# Substitutions in a minibinder against an actinomycete sugar-phosphatase

An arginine stands out on one helix of the target, a sugar-phosphatase from Actinomycetes, offering both a positive charge and a long hydrocarbon stem. Around it lie histidines, small nonpolar side chains and loops bearing aspartates. The binder is a 90-residue miniprotein that meets this site with its strands and loops.

Target sequence: MMGSSPMSQSVEMSAAAVLFDLDGVLVFSSASVHRSWTAWAHSHGIDPVAVLAAASGTRSVDTIRQVAPHLDAEAEATRLEAGQALDTSDVTAGPGAAALLESLAQHEWAIVTSGSEPLARARLRAAGLPEPKVFVTAEQVSAGKPDPAGYLLAAGLLGAPPQRCVVIEDAAAGIAAGRSAGMRVIGLGGGESEHLAEADVVAGACADLEVLREPGRGLIIRTTEGDV

Starting binder: MKKYRYKVPLHVFEGNSTYKDSVIFDTDNEELTEEDLKEILKKVAKKYNLPEEDADFEIYPDAGGYEYVSVASGQYFIFIKVKEIEKIEE

Predicted structure:
Amino acid sequence: MMGSSPMSQSVEMSAAAVLFDLDGVLVFSSASVHRSWTAWAHSHGIDPVAVLAAASGTRSVDTIRQVAPHLDAEAEATRLEAGQALDTSDVTAGPGAAALLESLAQHEWAIVTSGSEPLARARLRAAGLPEPKVFVTAEQVSAGKPDPAGYLLAAGLLGAPPQRCVVIEDAAAGIAAGRSAGMRVIGLGGGESEHLAEADVVAGACADLEVLREPGRGLIIRTTEGDV
Amino acid sequence: MKKYRYKVPLHVFEGNSTYKDSVIFDTDNEELTEEDLKEILKKVAKKYNLPEEDADFEIYPDAGGYEYVSVASGQYFIFIKVKEIEKIEE
Repeated sequence: MMGSSPMSQSVEMSAAAVLFDLDGVLVFSSASVHRSWTAWAHSHGIDPVAVLAAASGTRSVDTIRQVAPHLDAEAEATRLEAGQALDTSDVTAGPGAAALLESLAQHEWAIVTSGSEPLARARLRAAGLPEPKVFVTAEQVSAGKPDPAGYLLAAGLLGAPPQRCVVIEDAAAGIAAGRSAGMRVIGLGGGESEHLAEADVVAGACADLEVLREPGRGLIIRTTEGDV
Repeated sequence: MKKYRYKVPLHVFEGNSTYKDSVIFDTDNEELTEEDLKEILKKVAKKYNLPEEDADFEIYPDAGGYEYVSVASGQYFIFIKVKEIEKIEE
């Protein structure tokens, strides 16, 4: 019995529902987001590097309160996101997002986004993705990610207990939100793992996830992770 | 052949990852021009395999010069503070 290495294994998770972040998971919008925030920061004489670092995975209003507490954060966030909603030319579906969503029934998934409702709908449309029945947006929570409120609201609306939900996220704030909600979290990232350290499982993109069904047992989410 | 060499620090945003990198840029201009900044951004785009036709290049002026330049494509946003660019050879 010599020379055997452990076999690589896919990771499987049973779930009643899948809760998706939007940006960085189902849609790629980074160019539009960074362009918008850099112009905003420049117009206010604020370091764009600091603003972009603060903006990851959080609501625009929360970012503005953090980096520019002297401004009317609600007004600035509304204007900023209205502009972003008009700038969708570079928005694309994340790899495998459409196929993954097609494999789920309407009651089996939700979107929980830090974006406003008009912005989130514009991005879904630009990416050619279906709208969810359960759509939790920035306006529907008093505290944004990393607060678990959005994920808990989505789980409640789907009728799924938190421990039966799987969150799919790409940002540290959203991973923290899902974990604080008592949910399992799949972190998506292209070759970066530090901000994903708190996720239960890491995969590259939606394309690396597949939904399996076992009669009477709900969903099985399987990753195509490489060797561990 | 080129008279001046610059080290160009990069602030890289790749999805939600942030890190620093740099490129070297050579020019005959003693002061970096707008065209030099555009060429720097093209060099950065090439380094990160960002097709030029799909990359968004932005230049942000200030009083009497340029404060920032950036290139964005896909999940990459790469940001350069012009004041951080350093001449490293004469």

All structures and binding effects here are computed, and would need experiments to confirm them. Substitutions always refer to the binder, and each round is compared with the best design so far, initially the starting one.

## Round 1: S17T and E67S

S17T in strand 2 and E67S in strand 4 are predicted to be harmless, and the starting design stays. Position 17 grazes target H195, adding S193 as threonine, while position 67 only brushes target H42 in either form. Such marginal contacts probably leave little to gain or lose.

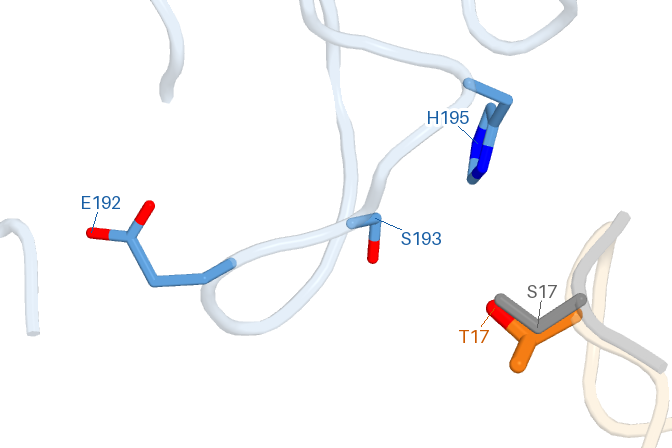
S17T near target E192, S193 and H195, with the old side chain gray, the new one orange and target residues blue. These views use one predicted model apiece and draw its polar contacts as dashes; some don't hold up in repeat predictions, and the text doesn't count them.

## Round 2: F13M and N16D

F13M in strand 1 and N16D in a loop are predicted to diminish binding, and both are dropped. Methionine keeps target L52 but trades V49 for H34. N16 hydrogen-bonds to target S56 and D170, whereas aspartate keeps only the S56 bond and sets a negative charge beside D170. Repulsion is a plausible cause, though F13M may contribute.

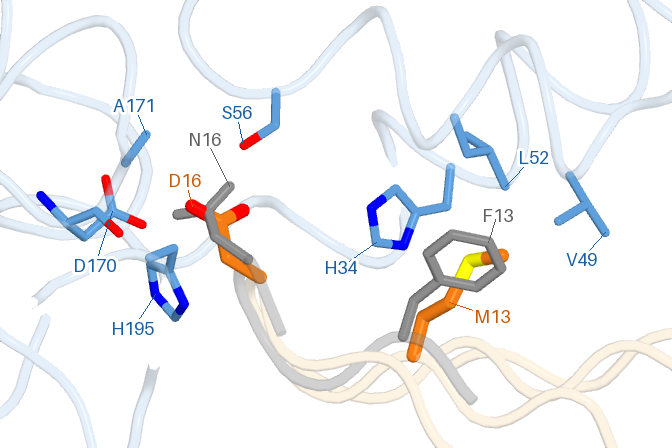
N16D and F13M with target H34, V49, L52, S56, D170, A171 and H195.

## Round 3: F13Y and Y68W

With F13Y and, in strand 4, Y68W, the design scores level with the start, which is retained. Tyrosine 13 lies against target H34 and L52 instead of V49 and L52. Tryptophan 68 keeps target P48 and also reaches H42, but the wider contact brings no evident net benefit.

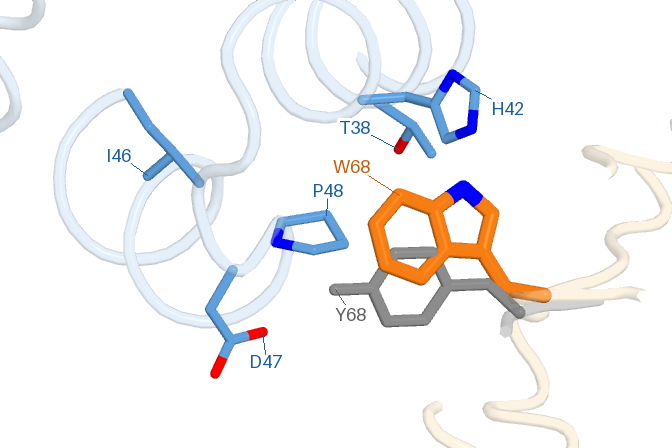
Y68W beside target T38, H42, I46, D47 and P48.

## Round 4: A72L and G74A

A72L in strand 4 and G74A in the following loop are disfavored by the calculation and set aside. Originally A72 rests on target A31, and G74 skims S30 and A31. The variant cannot be placed reliably on the target, so its contacts are unknown. Both substitutions add bulk, perhaps where there is little room.

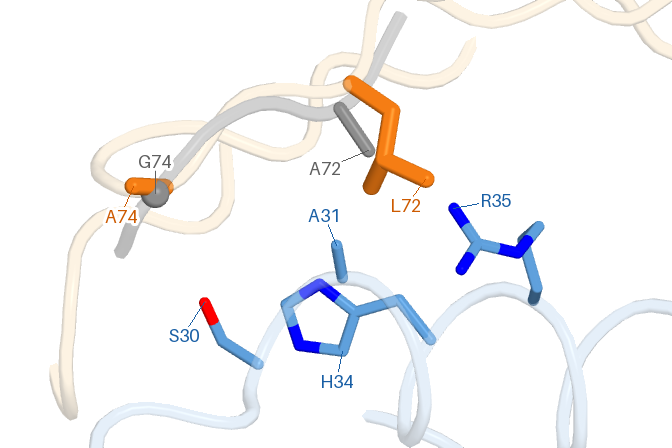
A72L and G74A near target S30, A31, H34 and R35.

## Round 5: H11E and F13Y

H11E and F13Y, both in strand 1, leave predicted binding about the same and are not adopted. Histidine 11 leans on target V49, which glutamate hardly reaches, and tyrosine 13 again settles against target H34 and L52. Close contact with V49 from these positions appears dispensable.

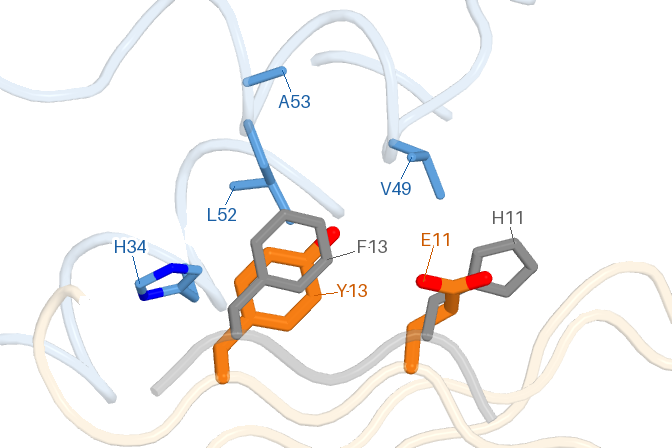
F13Y and H11E with target H34, V49, L52 and A53.

## Round 6: N16Y and Y68R

The design carrying N16Y and Y68R is predicted to bind far more weakly and is discarded. No dependable arrangement of the complex emerges. Tyrosine may be too large for the spot where N16 bonds to target S56 and D170, while arginine replaces the ring lying against target P48. Their effects cannot be separated.

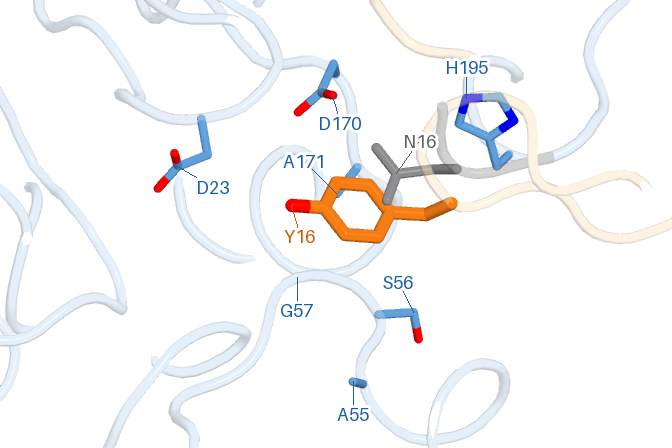
N16Y among target D23, A55, S56, G57, D170, A171 and H195.

## Round 7: Y68D and F79V

Y68D together with F79V in strand 5 is predicted to be harmless, so the start remains the best design so far. Aspartate 68 leaves target P48 and hydrogen-bonds to H42. Valine 79 keeps target V49 but loses T38 and P48. Meanwhile binder F13 gains target H34 and binder F77 gains target R35, which may compensate for the missing rings.

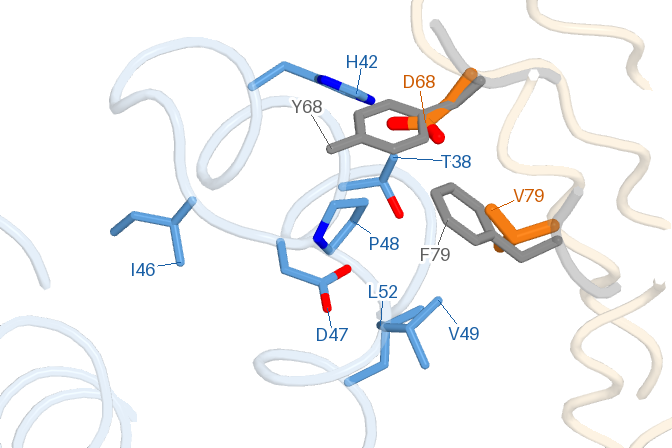
Y68D and F79V with target T38, H42, I46, D47, P48, V49 and L52.

## Round 8: F13A and Y60W

Combining F13A with Y60W in strand 3 is predicted to be harmful, and neither is kept. The variant's position on the target is uncertain. Alanine removes the ring that covers target V49 and L52, possibly leaving a gap, while tryptophan enlarges the one against target T38 and H42.

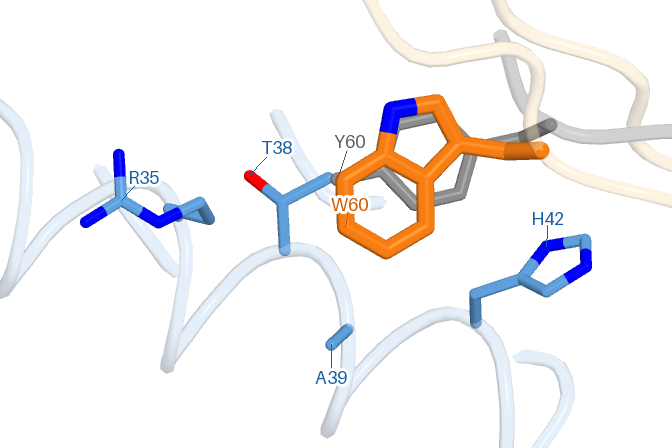
Y60W near target R35, T38, A39 and H42.

## Round 9: Y60W and E67S

Paired with E67S, Y60W scores about the same as the start, which stays. Tryptophan keeps target H42 and exchanges T38 for A39, while serine 67 remains on the fringe of H42. Since tryptophan is tolerated here, F13A is the likelier cause of the loss in round 8.

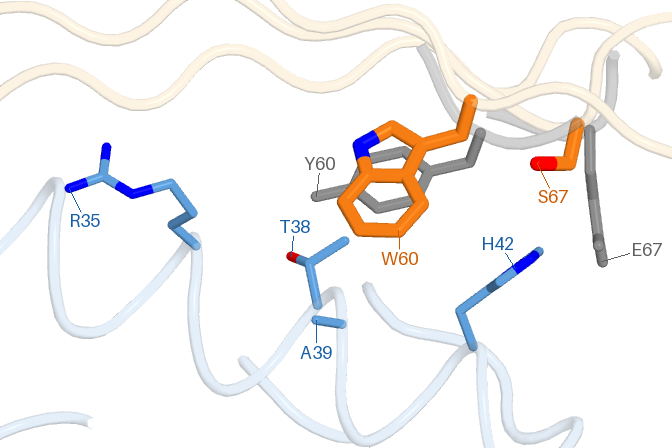
Y60W and E67S with target R35, T38, A39 and H42.

## Round 10: E14S and F79W

E14S in strand 1 and F79W score below the start and are dropped. The calculation finds no trustworthy binding position. E14 has no lasting target contact, whereas F79 sits against target T38, P48 and V49. Crowding by tryptophan is therefore a reasonable guess, though an indirect effect of E14S remains possible.

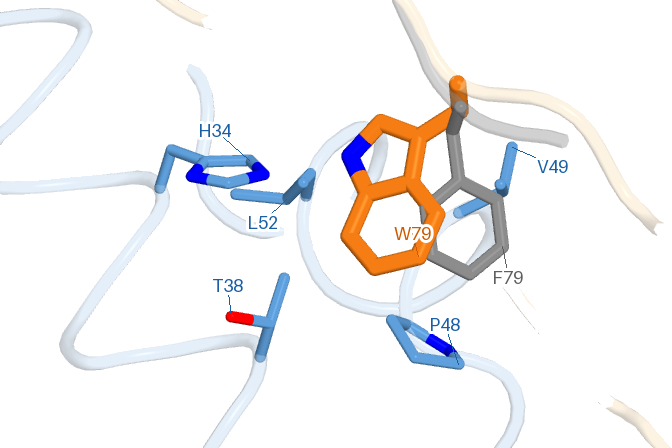
F79W among target H34, T38, P48, V49 and L52.

## Round 11: N16S and S17G

N16S and S17G are predicted to boost binding, and the pair becomes part of the best design so far. Serine 16 keeps a hydrogen bond to target D170 and contact with A171, but gives up the bonds to S56 and the D170 backbone. Glycine 17 still grazes target H195, and binder F13 gains target H34. The contacts do not readily explain the gain, although glycine's flexibility may help the loop settle.

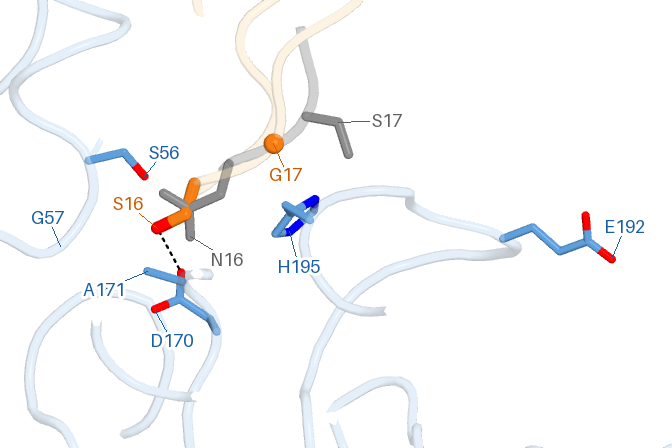
N16S and S17G with target S56, G57, D170, A171, E192 and H195.

## Round 12: E14D and D56N

The calculation disfavors E14D with D56N in strand 3, so the round 11 design stands. Position 14 stays clear of the target. Binder D56 forms a salt bridge with target R35, whereas asparagine hydrogen-bonds to target D90, and binder E58 takes up the bridge. Binder S16 also loses its bond to target D170, which may account for some of the decline.

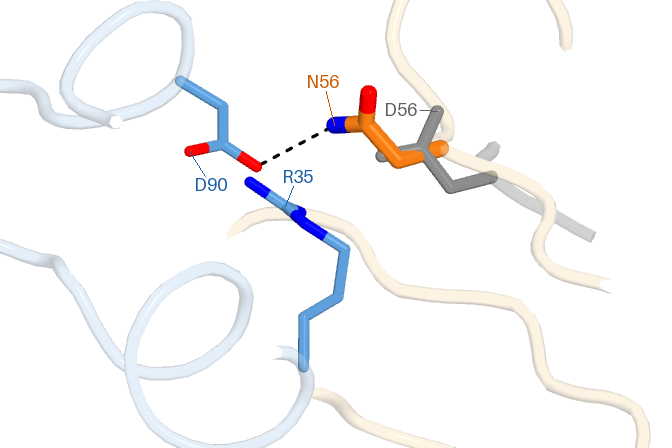
D56N with target R35 and D90.

## Round 13: S16N and Y68M

With S16N and Y68M, the design is predicted to bind more weakly, and both are rejected. Asparagine regains the hydrogen bond to target S56 alongside that to D170. Methionine 68 keeps target P48 and adds H42. These added contacts offer no explanation for the loss.

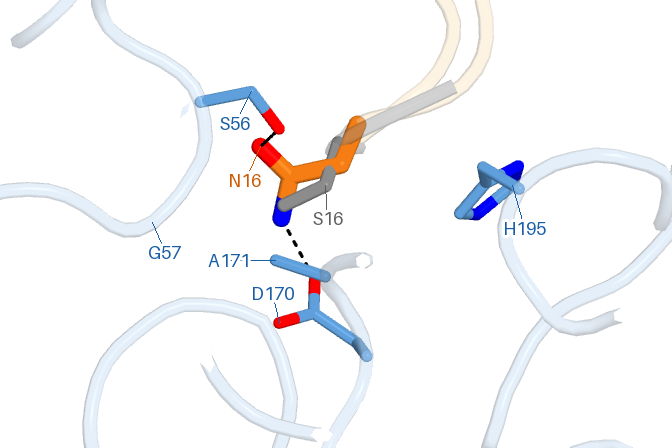
S16N near target S56, G57, D170, A171 and H195.

## Round 14: H11Y and Q75E

H11Y and the loop substitution Q75E make little predicted difference and are not carried forward. Tyrosine lies on target V49 as histidine does. Glutamate 75 keeps target F28, adds S30 and hydrogen-bonds to the backbone of S29 and S30. The cost of stripping water from a charged group may offset these bonds.

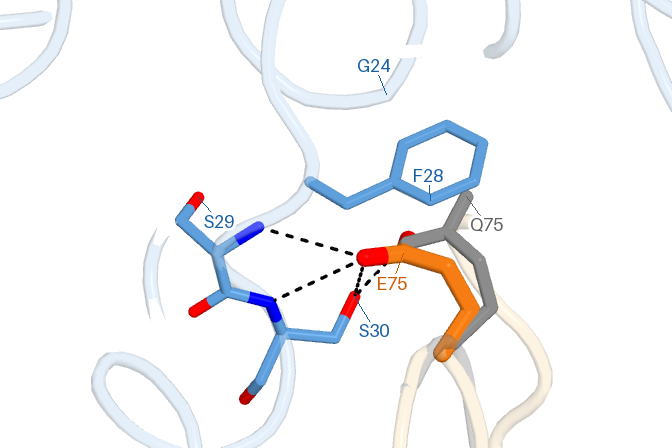
Q75E beside target G24, F28, S29 and S30.

## Round 15: D56I and F79I

D56I and F79I are predicted to boost binding greatly, and both join the best design so far. Isoleucine 56 replaces the salt bridge to target R35 with nonpolar contact, which suits an arginine's stem. Isoleucine 79 touches target P48, relinquishing T38 and V49. Elsewhere, binder Y60 gains target A39, binder A72 meets target R35, and the backbone of binder P61 bonds to target H42. The sheet may sit more snugly against the helix, but neither substitution can be credited alone.

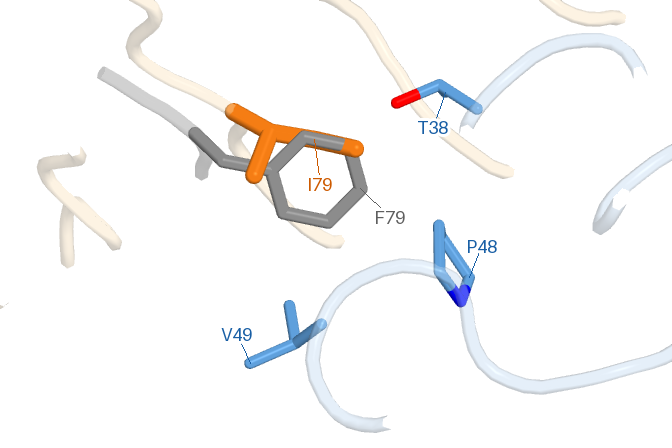
F79I with target T38, P48 and V49.

## Round 16: G74Y and Q75V

The loop pair G74Y and Q75V scores far below the round 15 design and is discarded. In that design, G74 makes a backbone-to-backbone hydrogen bond with target A31, and Q75 rests on target F28. Their replacements make only glancing contacts. The Y60, P61 and A72 contacts gained in round 15 also vanish, suggesting that the altered loop unseats the sheet.

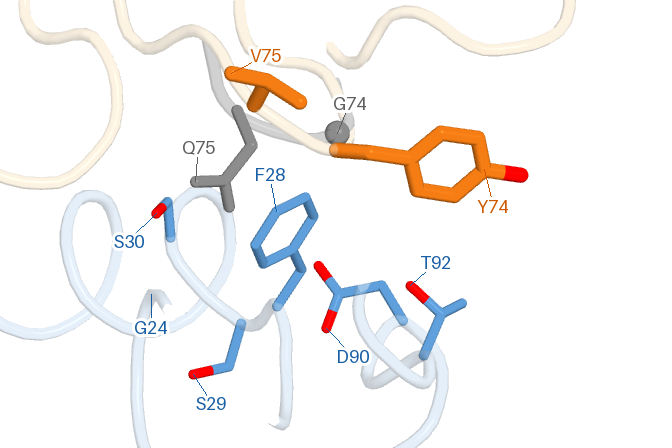
G74Y and Q75V near target G24, F28, S29, S30, D90 and T92.

## Round 17: S16N and A72S

S16N with A72S is predicted to be harmless, leaving the round 15 design in place. Asparagine hydrogen-bonds to target S56 and D170, including the D170 backbone. Serine 72 turns alanine's contact with target R35 into a hydrogen bond. Asparagine is thus acceptable in this setting, which cautions against attributing rounds 11 and 13 to position 16 alone.

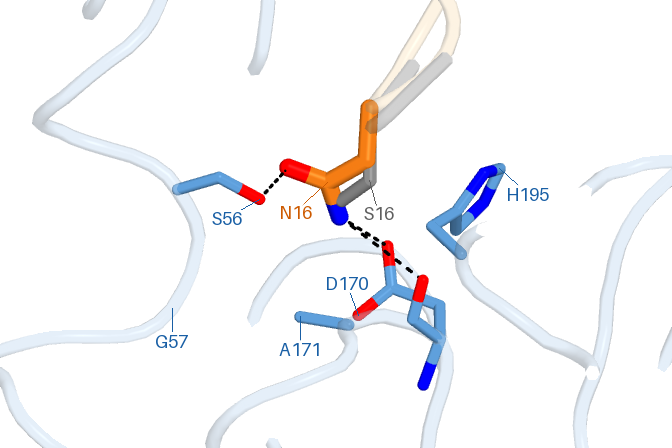
S16N with target S56, G57, D170, A171 and H195.

## Round 18: E58V and Y60Q

E58V and Y60Q, both in strand 3, are predicted to diminish binding and are not kept. Valine forfeits the salt bridge between E58 and target R35. Glutamine 60 hydrogen-bonds to target H42 but loses the tyrosine's contact with T38 and A39. Binder F13, P61 and A72 lose contacts too, so the disturbance seems to spread across the interface.

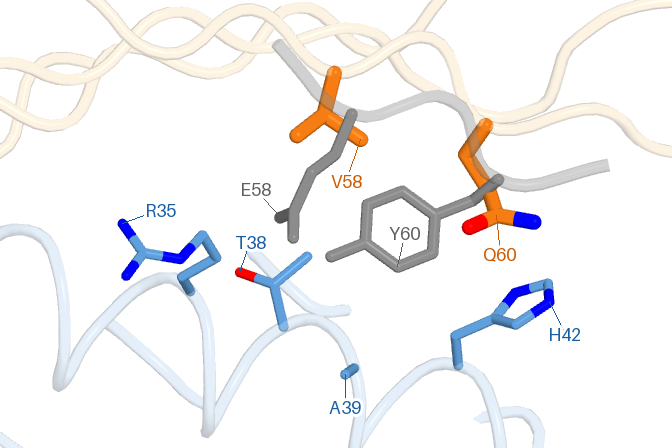
Y60Q and E58V near target R35, T38, A39 and H42.

## The final design

The best design overall comes from round 15 and carries N16S, S17G, D56I and F79I. It is predicted to bind far more tightly than the start, with a confidently modelled interface.

Final binder: MKKYRYKVPLHVFEGSGTYKDSVIFDTDNEELTEEDLKEILKKVAKKYNLPEEDAIFEIYPDAGGYEYVSVASGQYFIIIKVKEIEKIEE

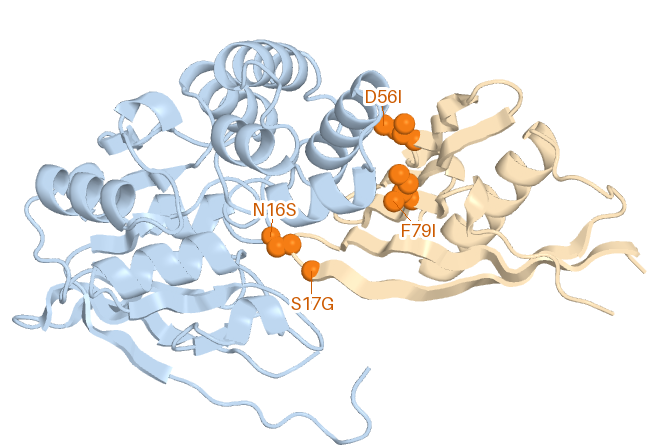
The final complex, with the target pale blue, the binder pale orange and side chains that differ from the start as orange spheres.

## What this target wants from a binder

Every round changes a pair of residues, so preferences at single positions are inferences. The predictions favor surrounding target R35 with nonpolar contact from binder I56, A72 and F77, while binder E58 supplies the opposite charge. Along the same helix, they favor an aromatic ring at binder position 60 against target T38, A39 and H42, with the P61 backbone and E67 hydrogen-bonding to H42.

The target patch of P48, V49 and L52 appears to suit a ring at binder position 13 and a moderately sized hydrophobic residue such as isoleucine at 79. Binder K81 adds a salt bridge to target D47. Near target D170, the predictions favor a small, neutral hydrogen-bonding residue at binder position 16, with glycine at 17. Glycine at 74 probably lets the binder's backbone approach target A31. Binder positions 11 and 67 seem more forgiving.

The calculation argues against negative charge or a large ring at binder position 16, added bulk at 72 and 74, tryptophan at 79, alanine at 13, and losing the E58 charge and Y60 ring together. Extra hydrogen bonds do not reliably improve predicted binding at this site.